Designing a minibinder against an ArsR family regulator

The target was an ArsR family transcriptional regulator from Limnoglobus roseus, possibly just one domain of the protein.

Target sequence: MADNKPTPTDDRRLSEQLGAVAEPTRLRIIRLLTSGPRSVGQIADGVKVEMVNASHHLRLLTRAGVLTDTKKGRHVEYRFADGVFEPATGGPHLGTLHLDSCRLTIEG

The 88-residue starting binder: DFFDEDGLAGKFDDFDDEEFADFMSTLLSKDFASEFRSFLKALEGSREASRFVRRVIRKWRRTGRLSKEEQKKYLLAYFKANFKVELQ

Backbone model:
Amino acid sequence: MADNKPTPTDDRRLSEQLGAVAEPTRLRIIRLLTSGPRSVGQIADGVKVEMVNASHHLRLLTRAGVLTDTKKGRHVEYRFADGVFEPATGGPHLGTLHLDSCRLTIEG
Amino acid sequence: DFFDEDGLAGKFDDFDDEEFADFMSTLLSKDFASEFRSFLKALEGSREASRFVRRVIRKWRRTGRLSKEEQKKYLLAYFKANFKVELQ
Repeated sequence: MADNKPTPTDDRRLSEQLGAVAEPTRLRIIRLLTSGPRSVGQIADGVKVEMVNASHHLRLLTRAGVLTDTKKGRHVEYRFADGVFEPATGGPHLGTLHLDSCRLTIEG
Repeated sequence: DFFDEDGLAGKFDDFDDEEFADFMSTLLSKDFASEFRSFLKALEGSREASRFVRRVIRKWRRTGRLSKEEQKKYLLAYFKANFKVELQ
């Protein structure tokens, strides 16, 4: 029997993850993080939004399982959650996001 | 240019977060994920997706409204324009 057939839970999770990445500022955050972890301030500067706005986007990406945070002394650094980001080994793209039900290769 | 790589992201910078969340919540139901898989398989190269996205954004800017069908197709085109998508 086809074990790879999507289930209702798989579809809900896919919808949550697609919603998290289907926003332009969050896509810019994702592109920025392909080159390494960053603090909220570095992210806000890099995508040119206020820190409260960046924090909001980061919370949504973390809730969806795309990002995770690590405390570094008195500040927080964000990075891709374990197993999610596969860096490019060459070619024109930045890398691949491995989500629960799909893979999104980020164009360079 | 409307269809350069930054153009799609820039075209949505004017959505406030509440408007975009409301737009996405109508699209990202459990039923949408199943339809998204079907639409994604039906679309081929990113150029077709970008052409459709341009048409949808022009309508959105003119009227401030998109039908549910247009919203679904826009989201599909957004992903095709910004990613190579592989369903599992």

The site lay along target residues Asp11 to Arg31, which are mostly helical, and took in Leu97 and the largely strand segment from Ser101 to Glu107. All structures and outcomes here come from computation, and no affinity was measured. Each round was compared with the baseline, the best design up to that point. The starting binder had no reliably predicted placement on the target.

As for round 1, with Asp17Lys in the binder's first helix, Phe79Trp in its fourth and Lys84Arg in its strand, predicted binding ended up worse. The substitutions reversed a charge and enlarged two side chains, but neither design docked convincingly, so contacts could not explain the drop.

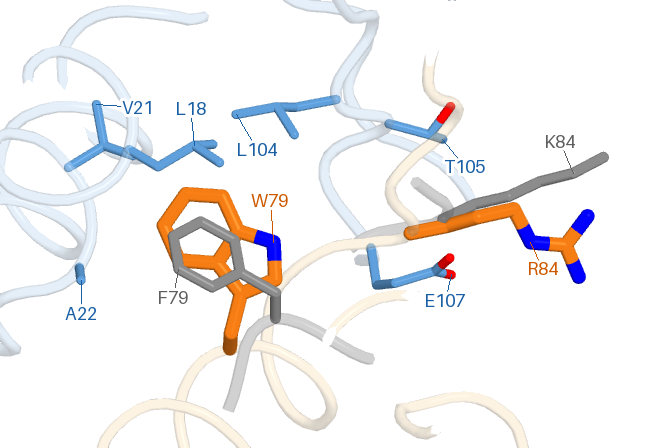
Phe79Trp and Lys84Arg near target Leu18, Val21, Ala22, Leu104, Thr105 and Glu107, with old side chains gray, new ones orange and target residues blue. Dashes in these pictures mark polar contacts in a single prediction; the text counts only contacts that most of the models share.

In the Thr63Ser variant of round 2, the binder's predicted hold was essentially unchanged. Removing a methyl group in the third helix left the placement uncertain, and the starting design remained the baseline.

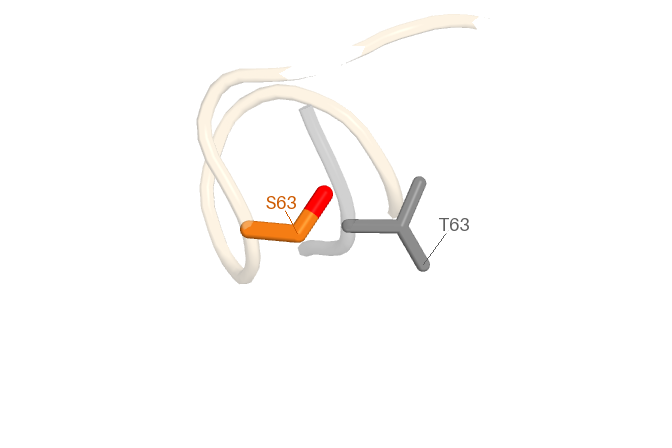
Thr63Ser, with no target residue close enough to draw.

The binder bearing Ala9Val, Gln71Met and Lys72Arg, in round 3, was predicted to far outperform the baseline, and replaced it. It now had a well-defined position on the target, yet neither Val9, in a loop, nor Met71 and Arg72, in the fourth helix, made a steady contact there. They may have acted through the binder's own fold, and none can be credited individually. All three were carried forward.

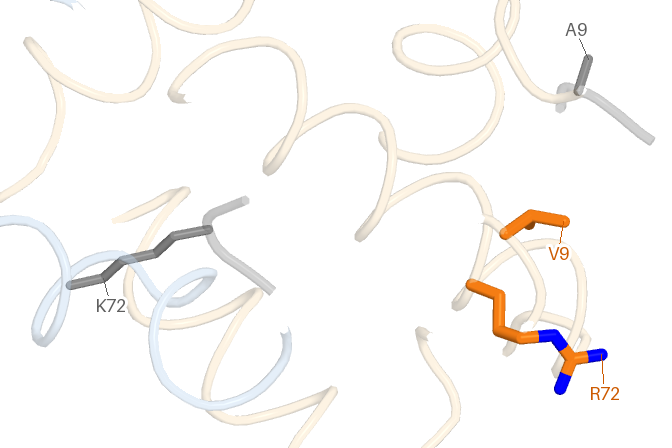
Ala9Val and Lys72Arg with the binders superimposed and no target residue close enough to draw.

Round 4 combined Phe12Tyr, Phe83Arg and Glu86Lys, and modelled binding ended up far worse, with no dependable docking. The binder's loop residue Phe12 had rested on target Leu18. In the binder's strand, Phe83 had sat against target Val21, Leu27, Leu104 and Ile106, while Glu86 formed a backbone hydrogen bond and a salt bridge with target Arg103. A charge in that hydrophobic patch and a lysine facing an arginine were both plausible liabilities.

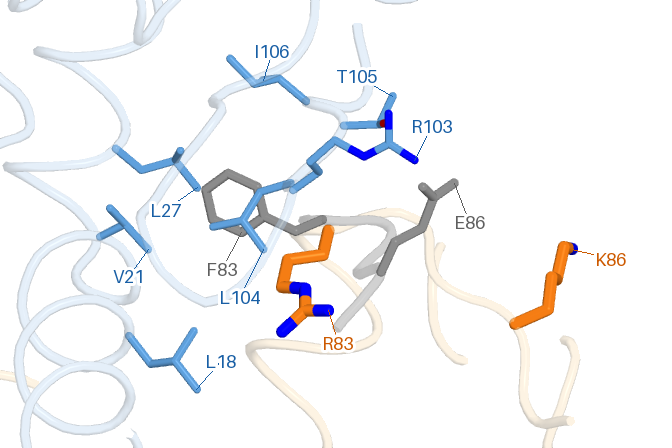
Phe83Arg and Glu86Lys, superimposed on the baseline, near target Val21, Leu27, Arg103, Leu104 and Ile106.

In round 5's Phe32Tyr variant, the computed hold was far weaker. This loop phenylalanine had lain against target Pro24, Thr25 and Arg28, whereas tyrosine found no lasting contact. The binder shifted, gaining a hydrogen bond from its Tyr78 to the target's Val21 backbone, but its Lys11 lost target Asp11 and Ser15, and its Phe12 left Leu18. The spot apparently did not accommodate an added hydroxyl.

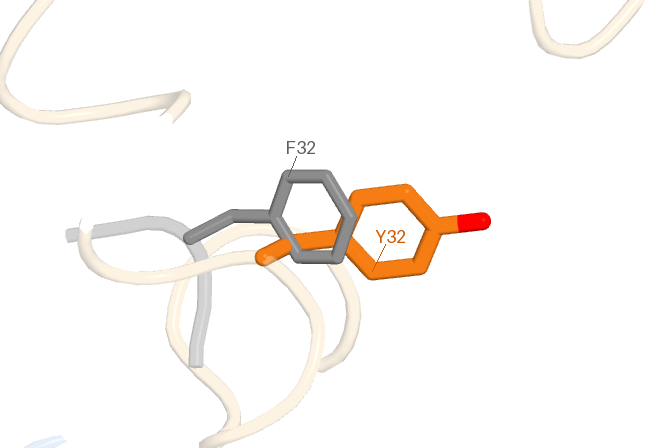
Phe32Tyr with the binders superimposed and no target residue close enough to draw.

The round 6 binder, bearing Leu8Phe, Leu27Trp and Phe83Val, was predicted to fall far below the baseline and had no clear placement. Binder Leu8, in a loop, had only grazed target Leu18, and binder Leu27, in the first helix, had leaned on target Pro24. Larger rings might have crowded those spots, while valine would cover less of Phe83's hydrophobic patch.

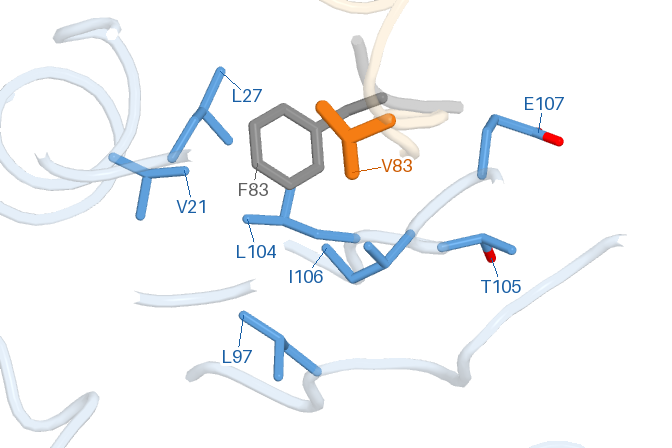
Phe83Val near target Val21, Leu27, Leu97, Leu104 and Ile106.

As for Leu27Ile, Phe83Gly and Leu87Met in round 7, expected binding ended up far worse, and the docking became uncertain. Isoleucine changed the branching next to target Pro24, and methionine replaced a strand residue that had just brushed target Leu14, Ser101 and Cys102. Glycine was the likeliest problem, since it removes the ring entirely and tends to destabilize strands, but it was not tested alone.

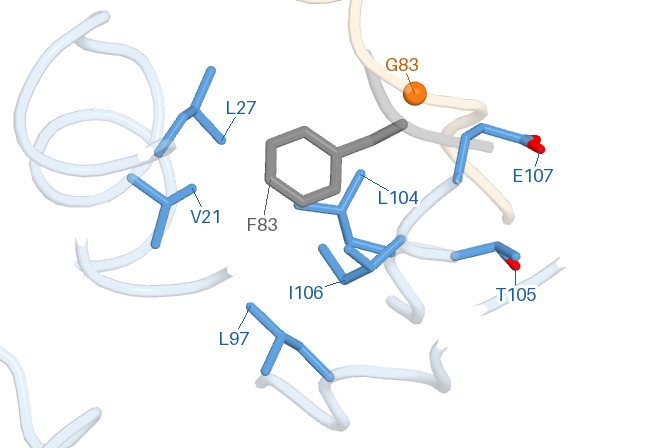
Phe83Gly near target Val21, Leu27, Leu97, Leu104 and Ile106.

With Phe12Tyr, Leu27Val and Phe32Thr in round 8, the predicted hold was far weaker. The three positions lost their respective contacts with target Leu18, Pro24 and the Pro24, Thr25 and Arg28 surface. The binder moved, and new hydrogen bonds from its Tyr78 to the target backbone apparently could not make up for the lost nonpolar packing and the Lys11 salt bridge.

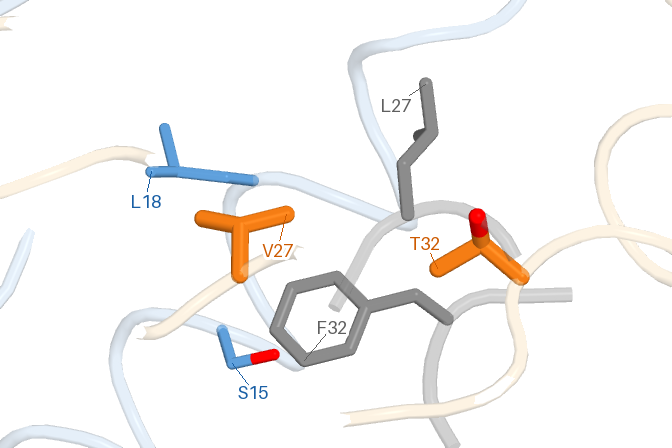
Phe32Thr and Leu27Val with the binders superimposed, showing target Ser15 and Leu18.

The binder bearing Asp14Glu, Phe23Tyr and Phe83Asp, in round 9, did far worse than the baseline in the prediction and could not be placed reliably. Its loop residue Asp14 had been at the fringe of target Ser15 and Glu16, and its first-helix Phe23 had covered target Glu23 and Pro24. Burying aspartate in Phe83's hydrophobic patch would probably be costly, though the other substitutions may have contributed.

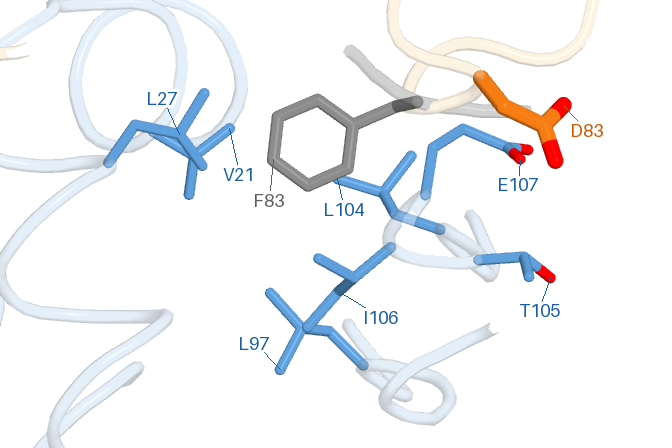
Phe83Asp, superimposed on the baseline, near target Val21, Leu27, Leu97, Leu104 and Ile106.

As for Phe32Ser in round 10, computed binding ended up far worse. Serine kept none of the ring's contacts with target Pro24, Thr25 and Arg28, and the binder slid, again losing contacts through its Lys11 and Phe12. Together with the tyrosine result, this suggested that the position needed a sizeable, wholly nonpolar side chain.

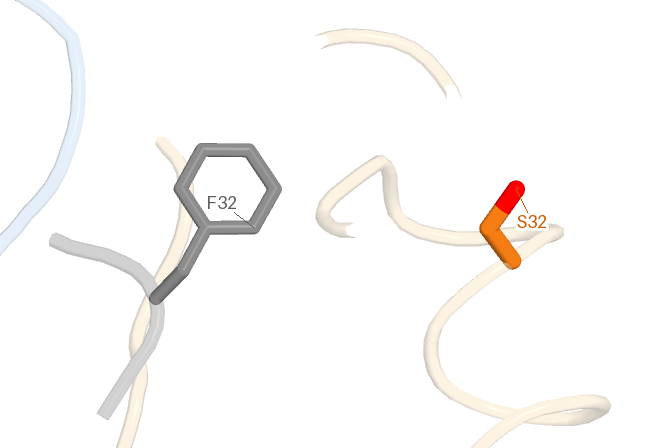
Phe32Ser with the binders superimposed and no target residue close enough to draw.

In the Phe32Leu, Lys84Asp and Glu86Gln variant of round 11, the modelled hold was far weaker, with no settled placement. Leucine kept position 32 hydrophobic but lacked the flat ring. Binder Lys84 had paired backbone to backbone with target Thr105, and aspartate is a poor strand former. Glutamine could not supply Glu86's salt bridge to target Arg103. Any of these might have mattered.

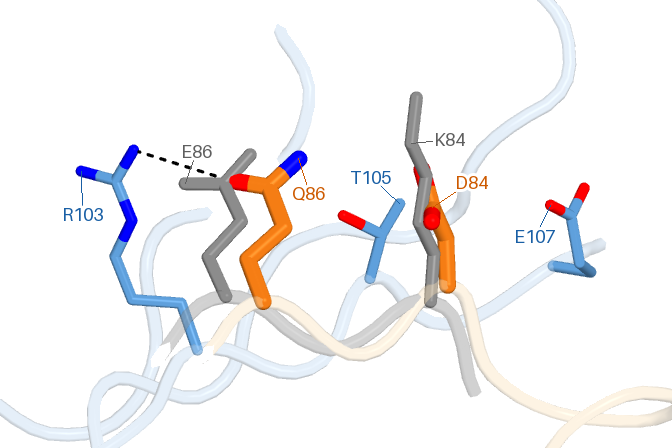
Glu86Gln and Lys84Asp near target Arg103, Thr105 and Glu107.

The binder bearing Tyr78His, in round 12, was predicted to underperform the baseline by a wide margin and lost its defined docking. From the fourth helix, the tyrosine had spanned target Ala22, Glu23, Pro24 and Leu27. Histidine's smaller, more polar ring presumably could not cover that mostly nonpolar surface.

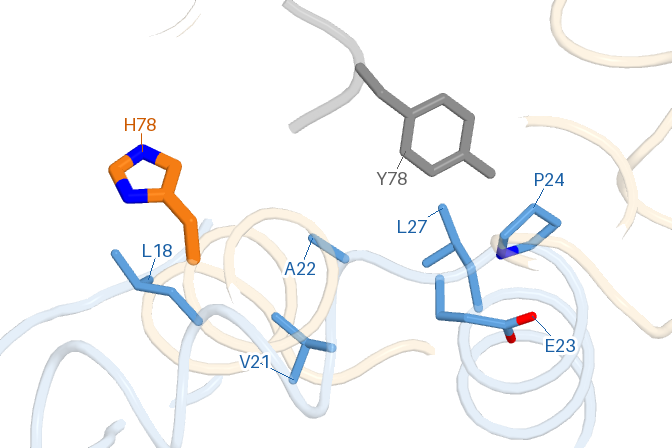
Tyr78His, superimposed on the baseline, near target Ala22, Glu23, Pro24 and Leu27.

Round 13 introduced Lys11Gln, Leu27Glu and Glu35Lys, and predicted binding ended up far worse. In the binder's loop, Gln11 still reached target Ser15 and Leu18 but lost the salt bridge to Asp11. Binder Glu35, in the second helix, had paired with target Arg28, whereas Lys35 made no steady contact. Binder Glu27 took over that pairing but gave up Pro24, and the shifted binder brought its Glu19 near the like-charged target Glu23. One new salt bridge apparently did not offset all this.

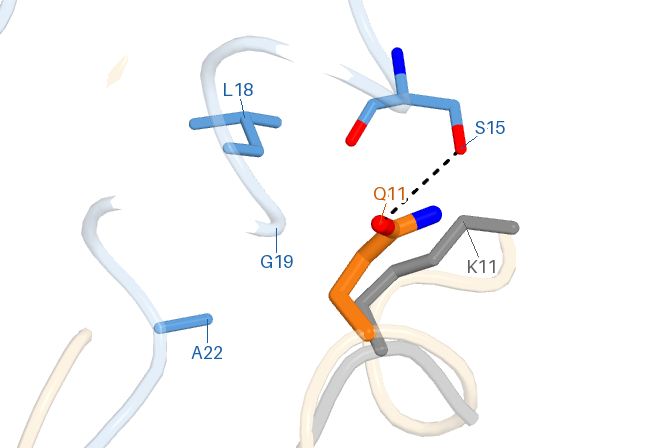
Lys11Gln with the binders superimposed, near target Ser15, Leu18, Gly19 and Ala22.

In round 14's Asn82Leu variant, the expected hold was far weaker. At the end of the binder's fourth helix, asparagine had touched target Leu27, hydrogen bonded to Arg31 and made a backbone hydrogen bond with Glu107. Leucine kept only the Leu27 contact, which suggests that the polar interactions were worth more here than extra hydrophobicity.

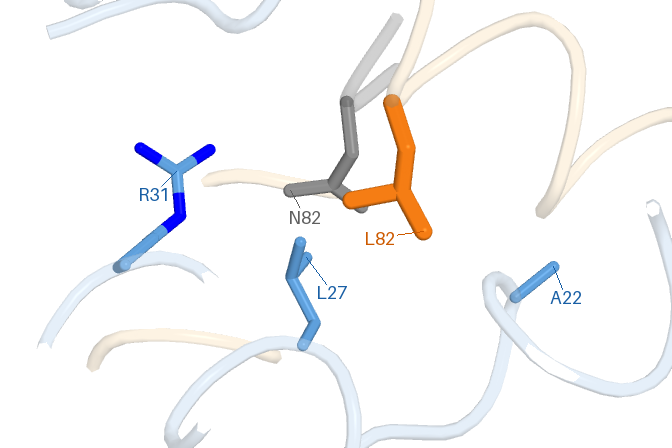
Asn82Leu near target Ala22, Leu27 and Arg31.

The binder bearing Arg65Lys, in round 15, was predicted to outperform the baseline, and the substitution was kept. Neither residue at this loop position made steady contact with the target. Elsewhere, binder Asp13 gained a hydrogen bond to target Ser15 and binder Asp14 settled against Glu16, though the contacts did not reveal how the swap caused that.

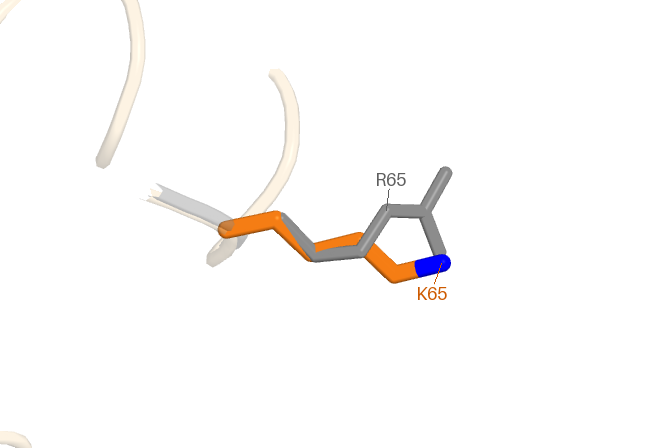
Arg65Lys, with no target residue close enough to draw.

As for Phe32Tyr, tried on the new baseline in round 16, modelled binding again ended up far worse. The contacts with target Pro24, Thr25 and Arg28 vanished, the binder moved, and its Lys11 lost target Asp11, Leu14 and Ser15. Its Asp17 picked up a hydrogen bond to target His56, but its Asp13 landed near the like-charged Glu23. The hydroxyl seemed unwelcome in both backgrounds.

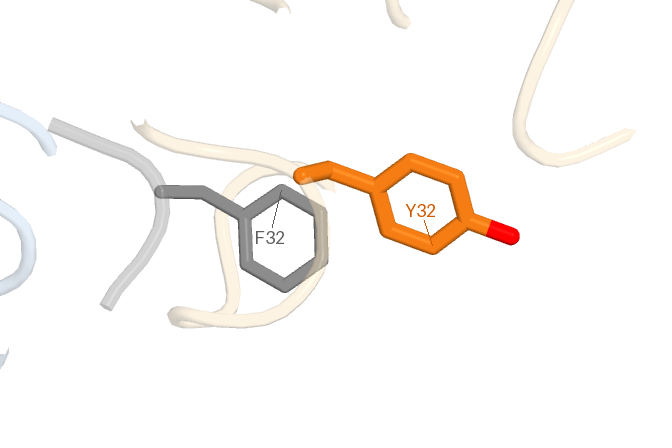
Phe32Tyr with the binders superimposed and no target residue close enough to draw.

In the Phe23Ile variant of round 17, the predicted hold was weaker. Isoleucine still touched target Glu23 and Pro24, but binder Tyr78 lost Glu23 and binder Phe79 lost Ala22, while a few contacts appeared elsewhere, including binder Phe83 with target Leu97. The ring may have helped position the other aromatic side chains.

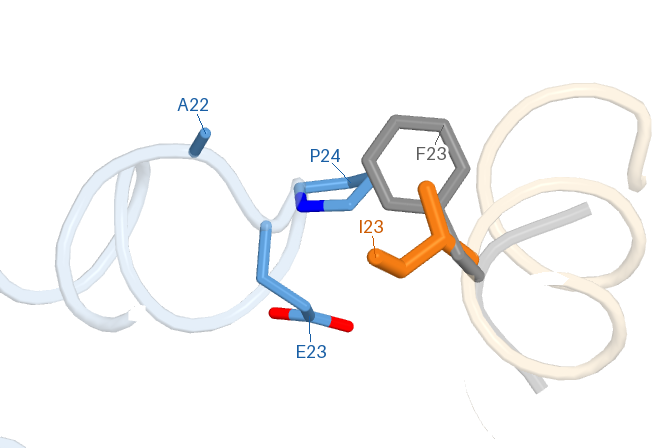
Phe23Ile near target Ala22, Glu23 and Pro24.

The best design overall came from round 15 and carried Ala9Val, Arg65Lys, Gln71Met and Lys72Arg. It was predicted to bind far better than the start, with a confidently modelled interface, although none of those four residues steadily touched the target.

Final sequence: DFFDEDGLVGKFDDFDDEEFADFMSTLLSKDFASEFRSFLKALEGSREASRFVRRVIRKWRRTGKLSKEEMRKYLLAYFKANFKVELQ

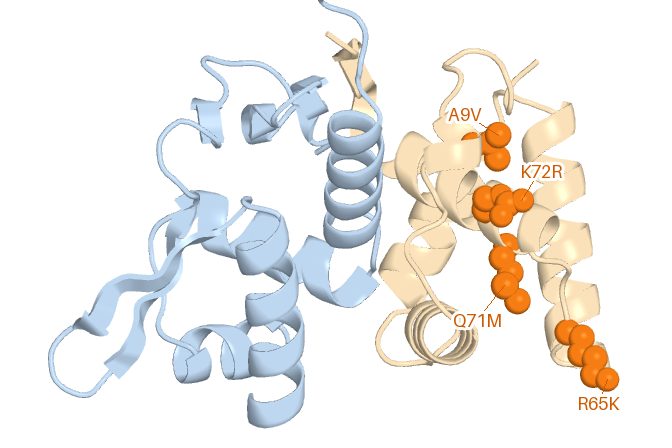
The final complex, with the target pale blue, the binder pale orange and side chains that differ from the start as orange spheres.

For this target, the predictions favored aromatic cover of its nonpolar surfaces. Binder Phe32 belonged over target Pro24, Thr25 and Arg28, with Tyr78 and Phe23 around Glu23 and Pro24, and single substitutions supported all three. Binder Phe83 filled the patch of target Val21, Leu27, Leu104 and Ile106, though it was only ever changed alongside other residues. Binder Phe79 lay over target Leu18, Val21, Ala22 and Leu104, with binder Phe12 on Leu18 and binder Leu27 on Pro24.

Around that core, the models favored a hydrogen-bonding asparagine at binder position 82 and backbone pairing of binder residues 82, 84, 86 and 88 with target Glu107, Thr105, Arg103 and Ser101. The preferred design also matched charges, with binder Lys11 facing target Asp11, binder Glu35 facing Arg28 and binder Glu86 facing Arg103, although none was tested alone. The predictions argued against shrinking the interface rings, adding a hydroxyl at position 32 or making position 82 hydrophobic, and, less directly, against putting a charge at 83 or giving up those salt bridges.